The target is N-acetylmuramoyl-L-alanine amidase from Enterobacterales.

Target sequence: MSRLINLLIVHCAATANGKALGNAKENAAQVIDRWHKERGFHRASPGNSNGLTSIGYHCVIDTDGTLLTGRDESEVGAHVAGHNATSIGVCMVGTDSFTPAQWATLKSTILRLRDKYRNAEICGHNQFSNKICPGFHVPDWVDGEFAPLPGHIVDPL

Starting minibinder: MDFVEQLLALPDLDDDVDMMINGNDDFAAYLREQQRAERPLPSAAWARRMFEEFAAAHGYPTDFSDFH

The two are predicted to dock like this:
């Protein structure tokens, strides 16, 4: 039985803009899983087959636009205090500027999730906390029909 | 509504505690075990104390302010 989802939340990883987080040994989701494990996140029975026990996000988008899975969408995430039970978390590698490939993947991912979870609101983490994350104003992005936001575009390093 | 869900519904629950409840299955279980022992009313202060004790016992950080 699926969870009721009313929020799609965009995050950033707070890493260098345009610099890939993944490498030959670990993809970006595996790196973030290790970071979340070091902070004490862990669950015994992950709902998907990616072997990630700790990551709090449902999706990760690295600087080349690669879409990676985190927690299964059926699992409650750990990415937004007070709103985890009814949300999906999507994390962009970077801080406040993202590559054209990342913007394209974010758009397609959010539109797919919105079609699946009708009536879910598309928000940034900074709408629920004092954090800067995801480094841009998500409502402006939605109002601009998901076009990359001027001033928030970077070439991959 | 079970006790952990009651904690998550508190408007003043510490963000770090909220995140750890959903971040670590053992912490949620710890809260339920401590609830049976102490029989507290659900409160943010009690939950923060439990978080600090659990984190100290496992060597986890207690400040998620840089978490995104």
């Amino acid at each position: 039985m699926s969870r009721l989802i009313n929020l799609l939340i965009v995050h950033c990883a707070a890493t260098a803009n345009g610099k890939a987080l993944g490498n030959a040994k670990e993809n970006a989701a595996q790196v973030i899983d290790r970071w979340h494990k070091e902070r004490g996140f862990h669950r015994a029975s992950p709902g998907n087959s990616n072997g990630l026990t700790s990551i709090g996000y449902h999706c990760v988008i690295d600087t080349d636009g690669t879409l990676l899975t985190g927690r299964d969408e059926s699992e409650v995430g750990a990415h937004v205090a007070g709103h985890n039970a009814t949300s999906i978390g999507v994390c962009m590698v970077g801080t406040d500027s993202f590559t054209p490939a990342q913007w394209a993947t974010l758009k397609s991912t959010i539109l797919r999730l919105r079609d699946k979870y009708r009536n879910a609101e598309i928000c940034g983490h900074n709408q629920f906390s004092n954090k800067i994350c995801p480094g841009f104003h998500v409502p402006d992005w939605v109002d601009g029909e998901f076009a990359p936001l001027p001033g928030h575009i970077v070439d991959p390093l | 509504m079970d006790f952990v869900e009651q904690l998550l519904a508190l408007p003043d629950l510490d963000d770090d505690v909220d995140m750890m409840i959903n971040g670590n299955d053992d912490f949620a279980a710890y809260l339920r075990e401590q609830q049976r022992a102490e029989r507290p009313l659900p409160s943010a202060a009690w939950a923060r104390r439990m978080f600090e004790e659990f984190a100290a016992a496992h060597g986890y950080p207690t400040d998620f302010s840089d978490f995104h």

Every structure and outcome here comes from computational prediction, and no binding was measured.

Introducing Met20Ala/Pro61Gln/Phe64Gln into the binder sharply decreases its predicted affinity for the target. Met20, in the binder's second helix, lies against the target's Gly40 and Phe41, and alanine keeps no steady contact there. In the binder's tail loop, Pro61 rests on target Arg39 and Phe64 on target Phe41, whereas the glutamines only graze Arg39. Binder Met19 also loses Phe41. The combined loss of nonpolar cover probably explains the drop, and the starting design remains the current lead.

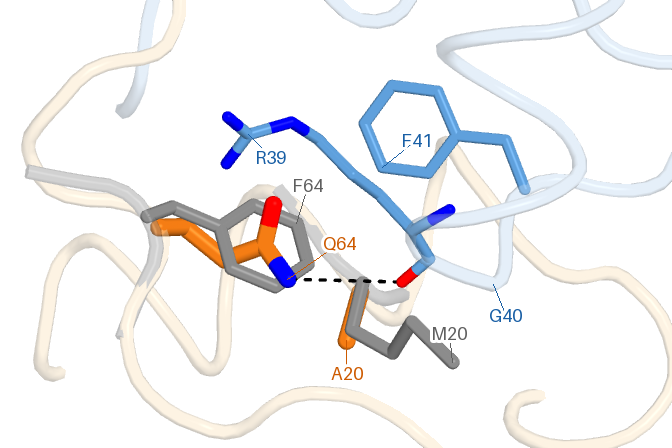
Phe64Gln and Met20Ala beside target Arg39, Gly40 and Phe41, with old side chains gray, new ones orange and target residues blue. In every panel, a dashed line is a polar contact in that particular model; some don't hold up in repeat predictions, and the text doesn't count them.

The binder with Gly23Ser/Phe64Leu/Asp66Glu is predicted to be a far weaker hit than the current lead. In the lead, Gly23 of the second helix makes a backbone-to-backbone hydrogen bond with target His42, Phe64 covers target Phe41, and Asp66 forms a salt bridge with target Arg39. The variant cannot be placed reliably, so its contacts are unknown. Glycine lets two backbones approach closely, and even serine may get in the way.

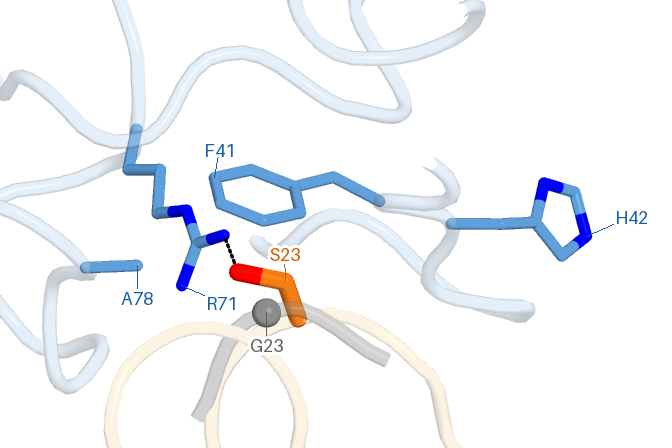
Gly23Ser near target Phe41, His42, Arg71 and Ala78.

After Met20Phe/Asp25Glu, modelled binding of the target deteriorates. Phenylalanine keeps methionine's contacts with target Gly40 and Phe41, although neighboring Met19 loses its own with Phe41. Glu25, in the binder's third helix, preserves aspartate's hydrogen bonds to the backbone of target His42 and Ala44, still meets Arg43, and adds side contact with Ala44. The bulky ring may disturb Met19, but with so much retained, the cause is uncertain.

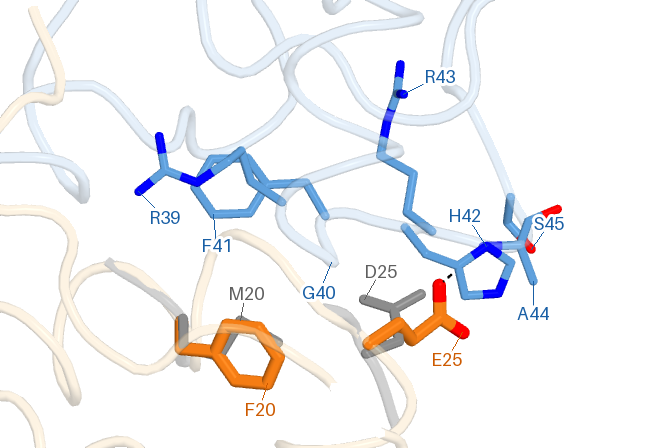
Asp25Glu and Met20Phe along the target stretch from Arg39 to Ser45.

The binder with Asn24Asp/Tyr60Ile/Asp66Ser is expected to underperform the current lead by a wide margin. Asn24, in the loop after the second helix, hydrogen-bonds to the backbone of target Gly40. Aspartate, which lacks the amide's hydrogen donor, loses that bond. Ile60 touches Gly40 as tyrosine does, while Ser66 reduces the salt bridge with target Arg39 to a hydrogen bond. Binder His68 also loses its bond to target His125. Weakened polar anchoring is a plausible cause.

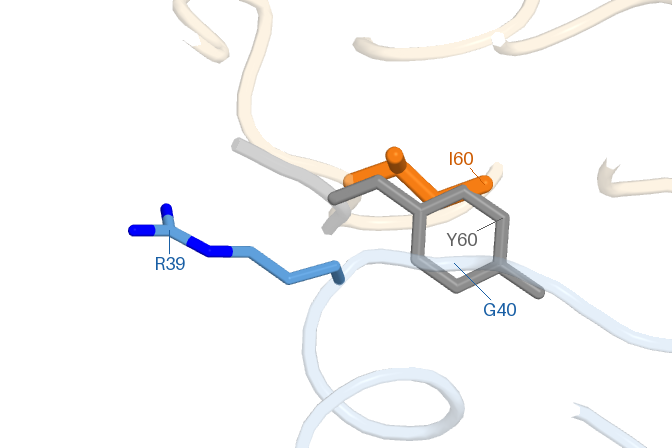
Tyr60Ile beside target Arg39 and Gly40.

Introducing Asp18Ser/Asp25Gln lowers the binder's predicted affinity. Asp18, in the second helix, touches target Ala81 and hydrogen-bonds to Asn84 and the backbone of Gly82. The shorter serine keeps Ala81 and Gly82 but gives up Asn84, which binder Asn22 picks up. Gln25 retains aspartate's contacts, and binder Met20 slips off target Phe41. Both edits remove a negative charge, which may matter, particularly with position 25 lying against target Arg43.

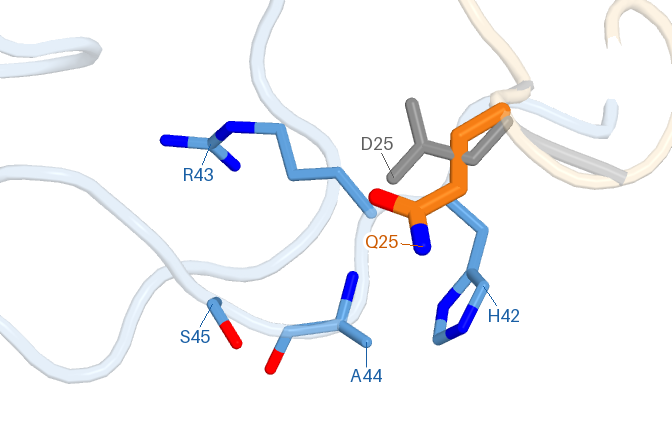
Asp25Gln beside target His42, Arg43, Ala44 and Ser45.

With Asn24Pro/Phe67Ile, the binder is a much weaker predicted hit than the current lead, and no trustworthy complex emerges. Proline cannot reproduce the side-chain hydrogen bond from Asn24 to target Gly40, and it constrains the backbone right beside Gly23. Phe67, near the binder's C-terminus, sits among the target's His36, Arg39 and Phe41, where a branched isoleucine may fit differently. Either edit could be responsible.

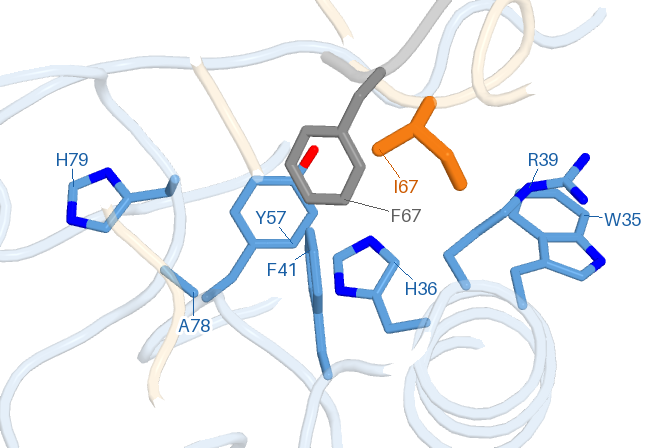
Phe67Ile among target Trp35, His36, Arg39, Phe41, Tyr57, Ala78 and His79.

Following Met19Ala/Pro61Ile/Asp63Asn, computed binding deteriorates severely, leaving no dependable binding position. In the current lead, Met19 reaches from the second helix into a pocket lined by target Phe41, Ala78, His79, Val80 and Ala81. Alanine is too short to fill such a space. Pro61 rests on target Arg39 and Asp63 only brushes it, so the emptied pocket is the likeliest explanation, though this step does not isolate it.

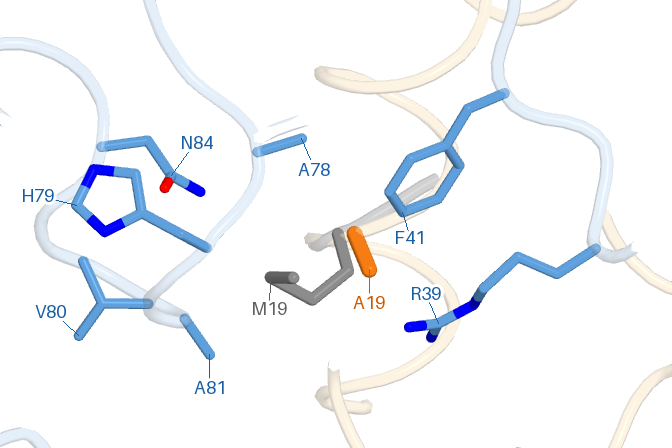
Met19Ala among target Arg39, Phe41, Ala78, His79, Val80, Ala81 and Asn84.

The binder with Asp18Gln/Asn22Glu is predicted to fall far short of the current lead. Gln18 keeps the hydrogen bond to target Gly82 but loses Ala81 and Asn84. A turn further along the helix, Asn22 touches target Ala78 and bonds through its backbone to Arg71. Glutamate gives up both and engages Asn84 instead. Binder Met20 also leaves target Phe41, suggesting that these two longer side chains together unseat the helix.

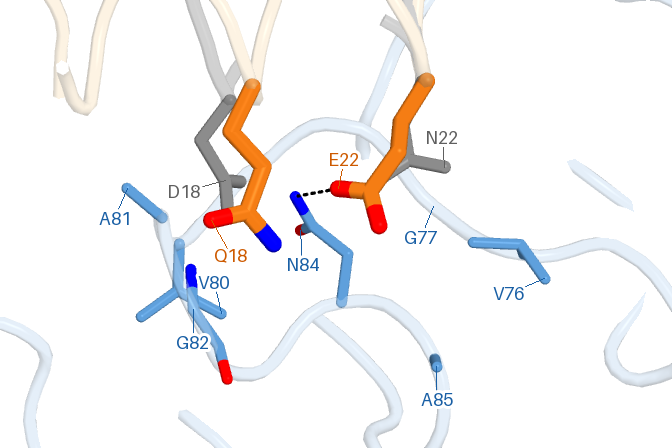
Asn22Glu and Asp18Gln near target Val76, Gly77, Val80, Ala81, Gly82, Asn84 and Ala85.

Introducing Asp18Pro/Asn22Asp decreases the binder's expected affinity. Proline loses the hydrogen bonds to target Gly82 and Asn84, hardly reaches Ala81, and may strain the helix. Asp22 keeps the backbone bond to target Arg71, trades Ala78 for Val76 and Asn84, and hydrogen-bonds to Asn84. Elsewhere, binder Gly23 gains a bond to Arg71, while Met20 loses target Phe41 and Asp25 loses target Arg43. Since position 22 stays well connected, proline looks the more likely liability.

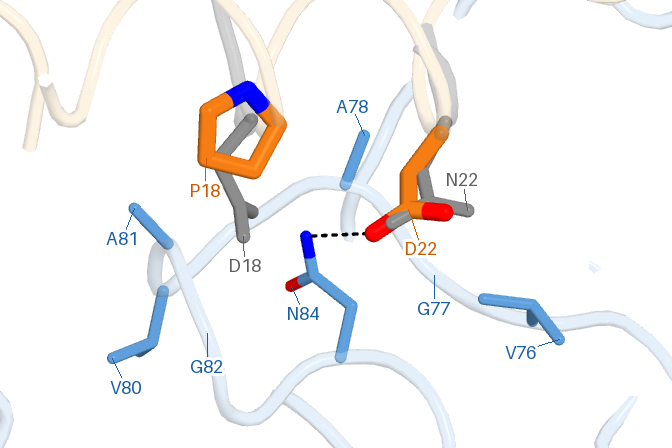
Asn22Asp and Asp18Pro near target Val76, Gly77, Ala78, Val80, Ala81, Gly82 and Asn84.

The Asp15Trp/Gly23Val/Phe64Ile binder is modelled as a far weaker hit than the current lead, with no credible docking arrangement. Tryptophan puts a large ring where Asp15, in the second helix, touches target Ala81, and isoleucine replaces the ring that covers target Phe41. Valine adds a branched side chain where Gly23 meets the backbone of target His42. The result echoes the earlier serine variant and again suggests crowding at position 23.

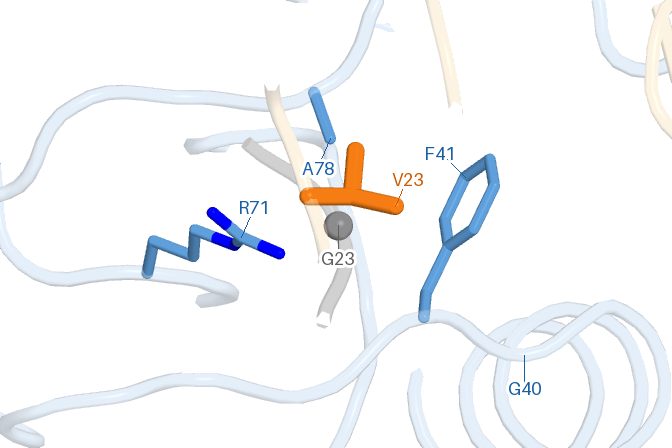
Gly23Val near target Gly40, Phe41, Arg71 and Ala78.

After Asp25Ala/Phe67Pro, predicted binding worsens. Ala25 keeps the backbone pairing with target His42 but loses the contact with Arg43 and the hydrogen bond to Ala44. Pro67 touches only target Ala14, abandoning His36, Arg39, Phe41 and the backbone bond to Lys131. Both binder methionines, Met19 and Met20, also lose Phe41. New contacts from binder Asn22 to target Val76 and from Gly23 to target Arg71 apparently do not compensate.

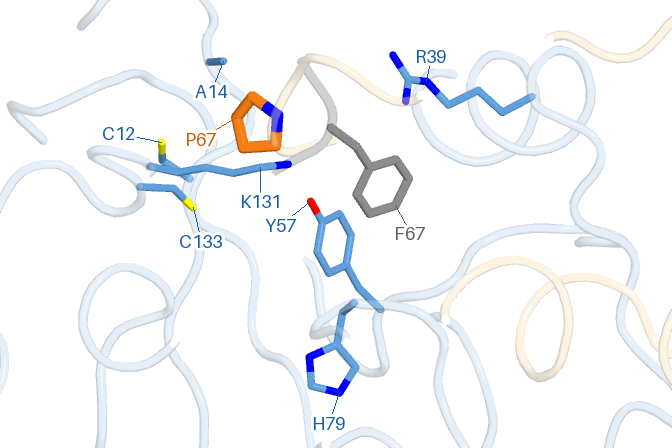
Phe67Pro among target Cys12, Ala14, Arg39, Tyr57, His79, Lys131 and Cys133.

The binder with Met19Pro/Asp66Thr/Phe67His is computed to underperform the current lead badly, and its placement on the target is unresolved. Proline removes the long side chain that fills the pocket between target Phe41 and Ala81, and it is a poor helix former. Threonine cannot make Asp66's salt bridge with target Arg39, and histidine changes the ring lying against that arginine. As with alanine, losing Met19 is a reasonable suspect.

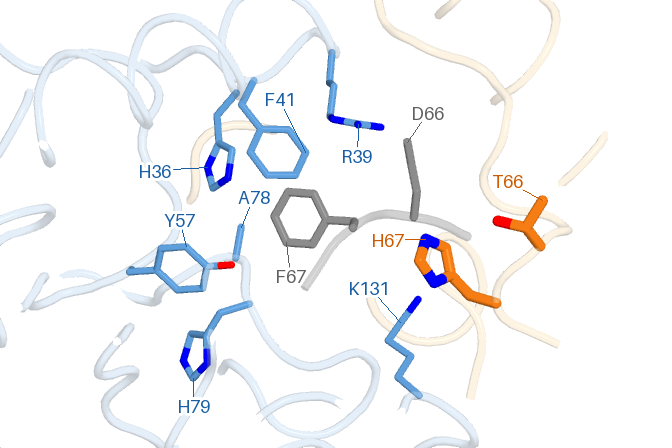
Phe67His and Asp66Thr, overlaid on the earlier design's pose, near target His36, Arg39, Phe41, Tyr57, Ala78, His79 and Lys131.

Introducing Asp18Gln/Asp25Glu greatly reduces predicted affinity. Gln18 again holds only the bond to target Gly82, losing Ala81 and leaving Asn84 to binder Asn22. Glu25 preserves aspartate's contacts, yet binder Met19 and Met20 both lose target Phe41, and Phe67 loses its bond to target Lys131. Both variants containing Gln18 fare very poorly, which suggests that a longer side chain here disturbs the fit well beyond its own neighbors.

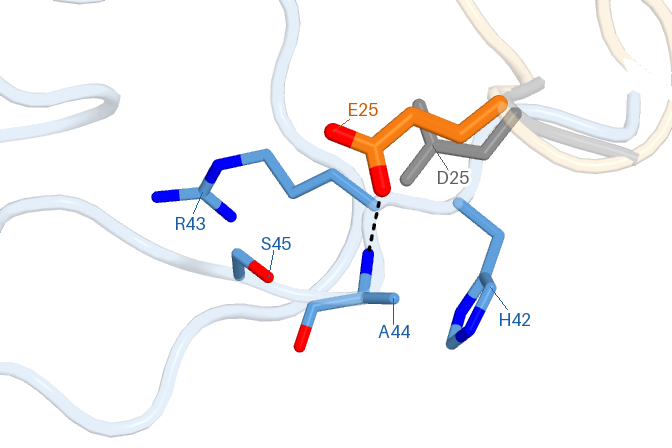
Asp25Glu next to target His42, Arg43, Ala44 and Ser45.

The binder carrying Gly23Gln/His68Gln is a far weaker predicted hit than the current lead and finds no reliable orientation. His68, the binder's last residue, lies against target Ala14 and Cys133 and hydrogen-bonds through its backbone to His11, Tyr57 and His125. Glutamine could in principle keep such backbone bonds, though not the ring's fit. Since the step also puts a side chain on Gly23, it says little about His68 alone.

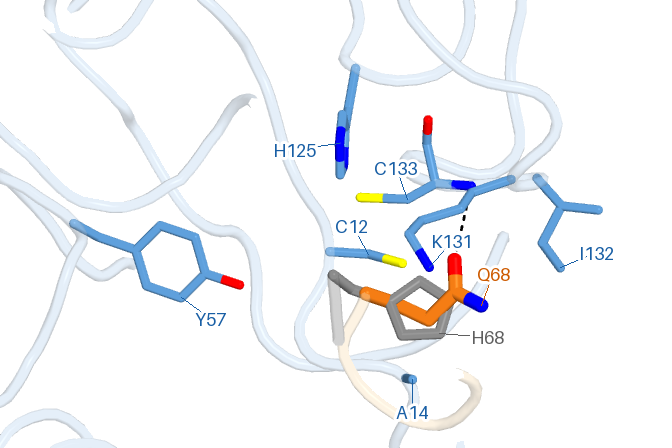
His68Gln among target Cys12, Ala14, Tyr57, His125, Lys131, Ile132 and Cys133.

With Asp25Glu/Tyr60Leu in place, modelled binding declines. Glu25 once more keeps aspartate's interactions with target His42, Arg43 and Ala44, and Leu60 in the tail loop touches target Gly40 just as tyrosine does. The contacts do not explain this result. Still, every variant with glutamate at position 25 trails the current lead, so preserving charge and partners may not be enough.

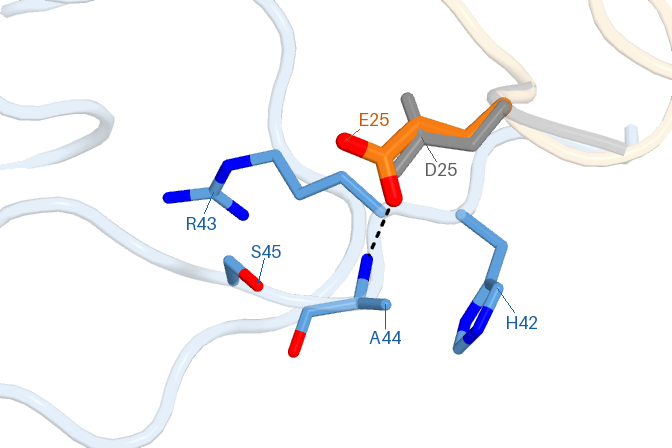
Asp25Glu alongside the target loop from His42 to Ser45.

The binder with Asn22Asp/Phe64Ile is predicted to outbind the current lead. Asp22 retains the backbone bond to target Arg71 and exchanges Ala78 for Val76 and Asn84, accepting a hydrogen bond from the latter. Binder Gly23 gains a backbone bond to Arg71. There are losses too: Ile64 only skims target Arg39 and Phe41, Met20 leaves Phe41, Ser65 loses its bond to target Lys131, and Asp66 loses its salt bridge with Arg39.

The gains cluster around position 22, although neither edit is tested alone. Both appeared earlier in poorer variants, alongside Asp18Pro or Asp15Trp/Gly23Val, which shows how companions can obscure an edit's value. This design becomes the current lead, and both edits are carried forward.

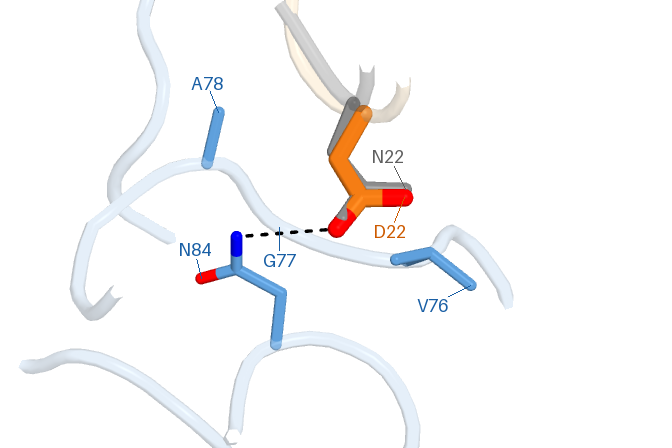
Asn22Asp beside target Val76, Gly77, Ala78 and Asn84.

Introducing Asp18Thr/Pro61Gln into this new lead decreases its predicted affinity. Threonine still touches target Ala81 but loses the hydrogen bond to the backbone of Gly82, and Gln61 fails to hold proline's contact with target Arg39. A new salt bridge between binder Asp66 and target Lys131 does not appear to offset these losses. Proline may also help by stiffening the tail loop.

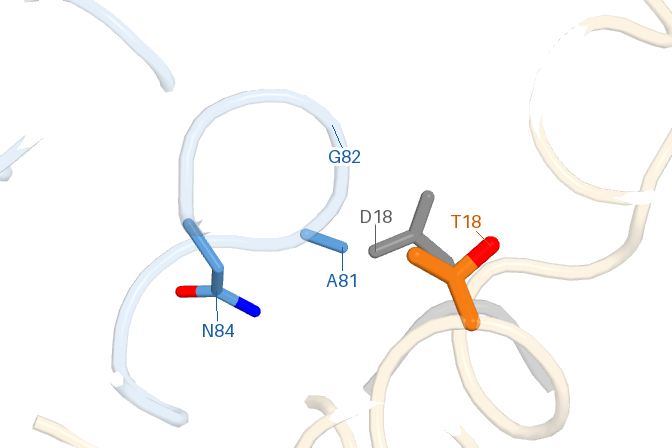
Asp18Thr beside target Ala81, Gly82 and Asn84.

The binder with Gly23Ser/Ile64Phe is expected to be a much weaker hit than the current lead, and it cannot be positioned with confidence. In the lead, Gly23 bonds through its backbone to target His42 and Arg71, while Ile64 has only glancing contacts. Phenylalanine at position 64 merely restores a residue that docked in the starting design. That makes this the clearest sign that position 23 has no room for a side chain.

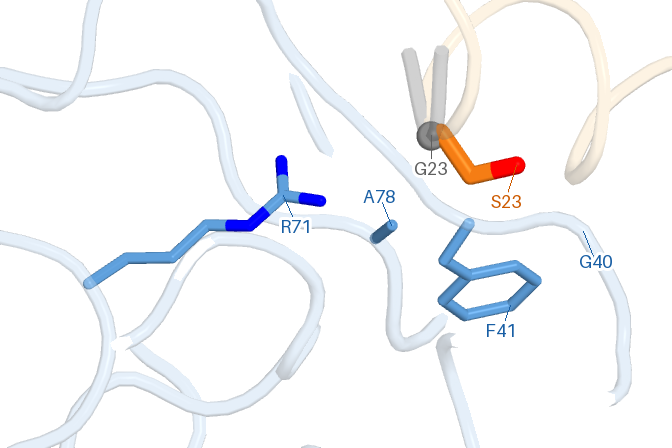
Gly23Ser near target Gly40, Phe41, Arg71 and Ala78.

After Asp22His/Tyr60Trp/Phe67Asp, predicted binding of the target improves. His22 keeps the backbone bond to target Arg71 and spreads its ring across Val76, Ala78 and Asn84, although its hydrogen bond to Asn84 and Gly23's bond to Arg71 disappear. Trp60 extends tyrosine's contact with target Gly40 to include Arg39. Asp67 retains phenylalanine's contact with Arg39 and its backbone bond to target Lys131, and adds a salt bridge with Arg39.

By this step Phe67 no longer lies against target His36 or Phe41, so an acid may cost little there while complementing the arginine. The three edits share the credit, and all are kept.

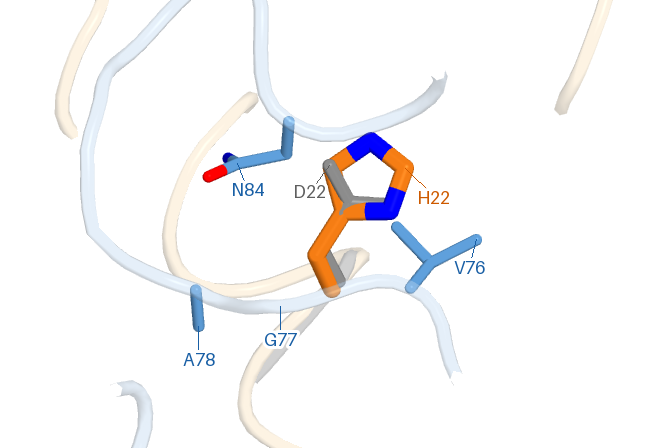
Asp22His beside target Val76, Gly77, Ala78 and Asn84.

This design is the best overall, differing from the start by Asn22His/Tyr60Trp/Phe64Ile/Phe67Asp, and its interface is predicted with confidence.

Final sequence: MDFVEQLLALPDLDDDVDMMIHGNDDFAAYLREQQRAERPLPSAAWARRMFEEFAAAHGWPTDISDDH

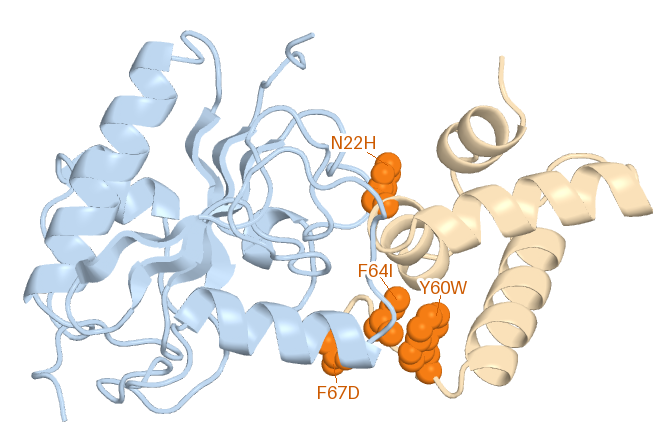
The whole final complex, with the target pale blue, the binder pale orange and the side chains that differ from the start as orange spheres.

The predictions favor a binder whose second helix sits close against the target's loops. Position 19 calls for a long nonpolar side chain, here methionine, in the pocket formed by target Phe41 and Ala78 to Ala81. Position 23 calls for glycine, allowing backbone pairing with target His42. Around these, the preferred residues are Asp18 at target Ala81 and Gly82, Met20 and Asn24 at target Gly40, and Asp25 along target His42 to Ala44. Position 22 accommodates aspartate or histidine against target Val76 and Asn84, with its backbone bond to Arg71 intact.

In the tail loop, the predictions favor surrounding target Arg39 with the nonpolar Trp60, Pro61 and Ile64 and pairing its charge with an acid, here Asp67. The backbone of binder residues 66 and 67 holds target Lys131, and the terminal His68 nestles against target Ala13, Ala14 and Cys133.

The modelled results argue against any side chain at position 23, alanine or proline at 19, replacing the aspartates at 18 and 25 even with close relatives, and stripping nonpolar contact from target Arg39 to Phe41 at several positions at once. Because every step combines edits, these preferences are inferences, and they are firmest for Gly23.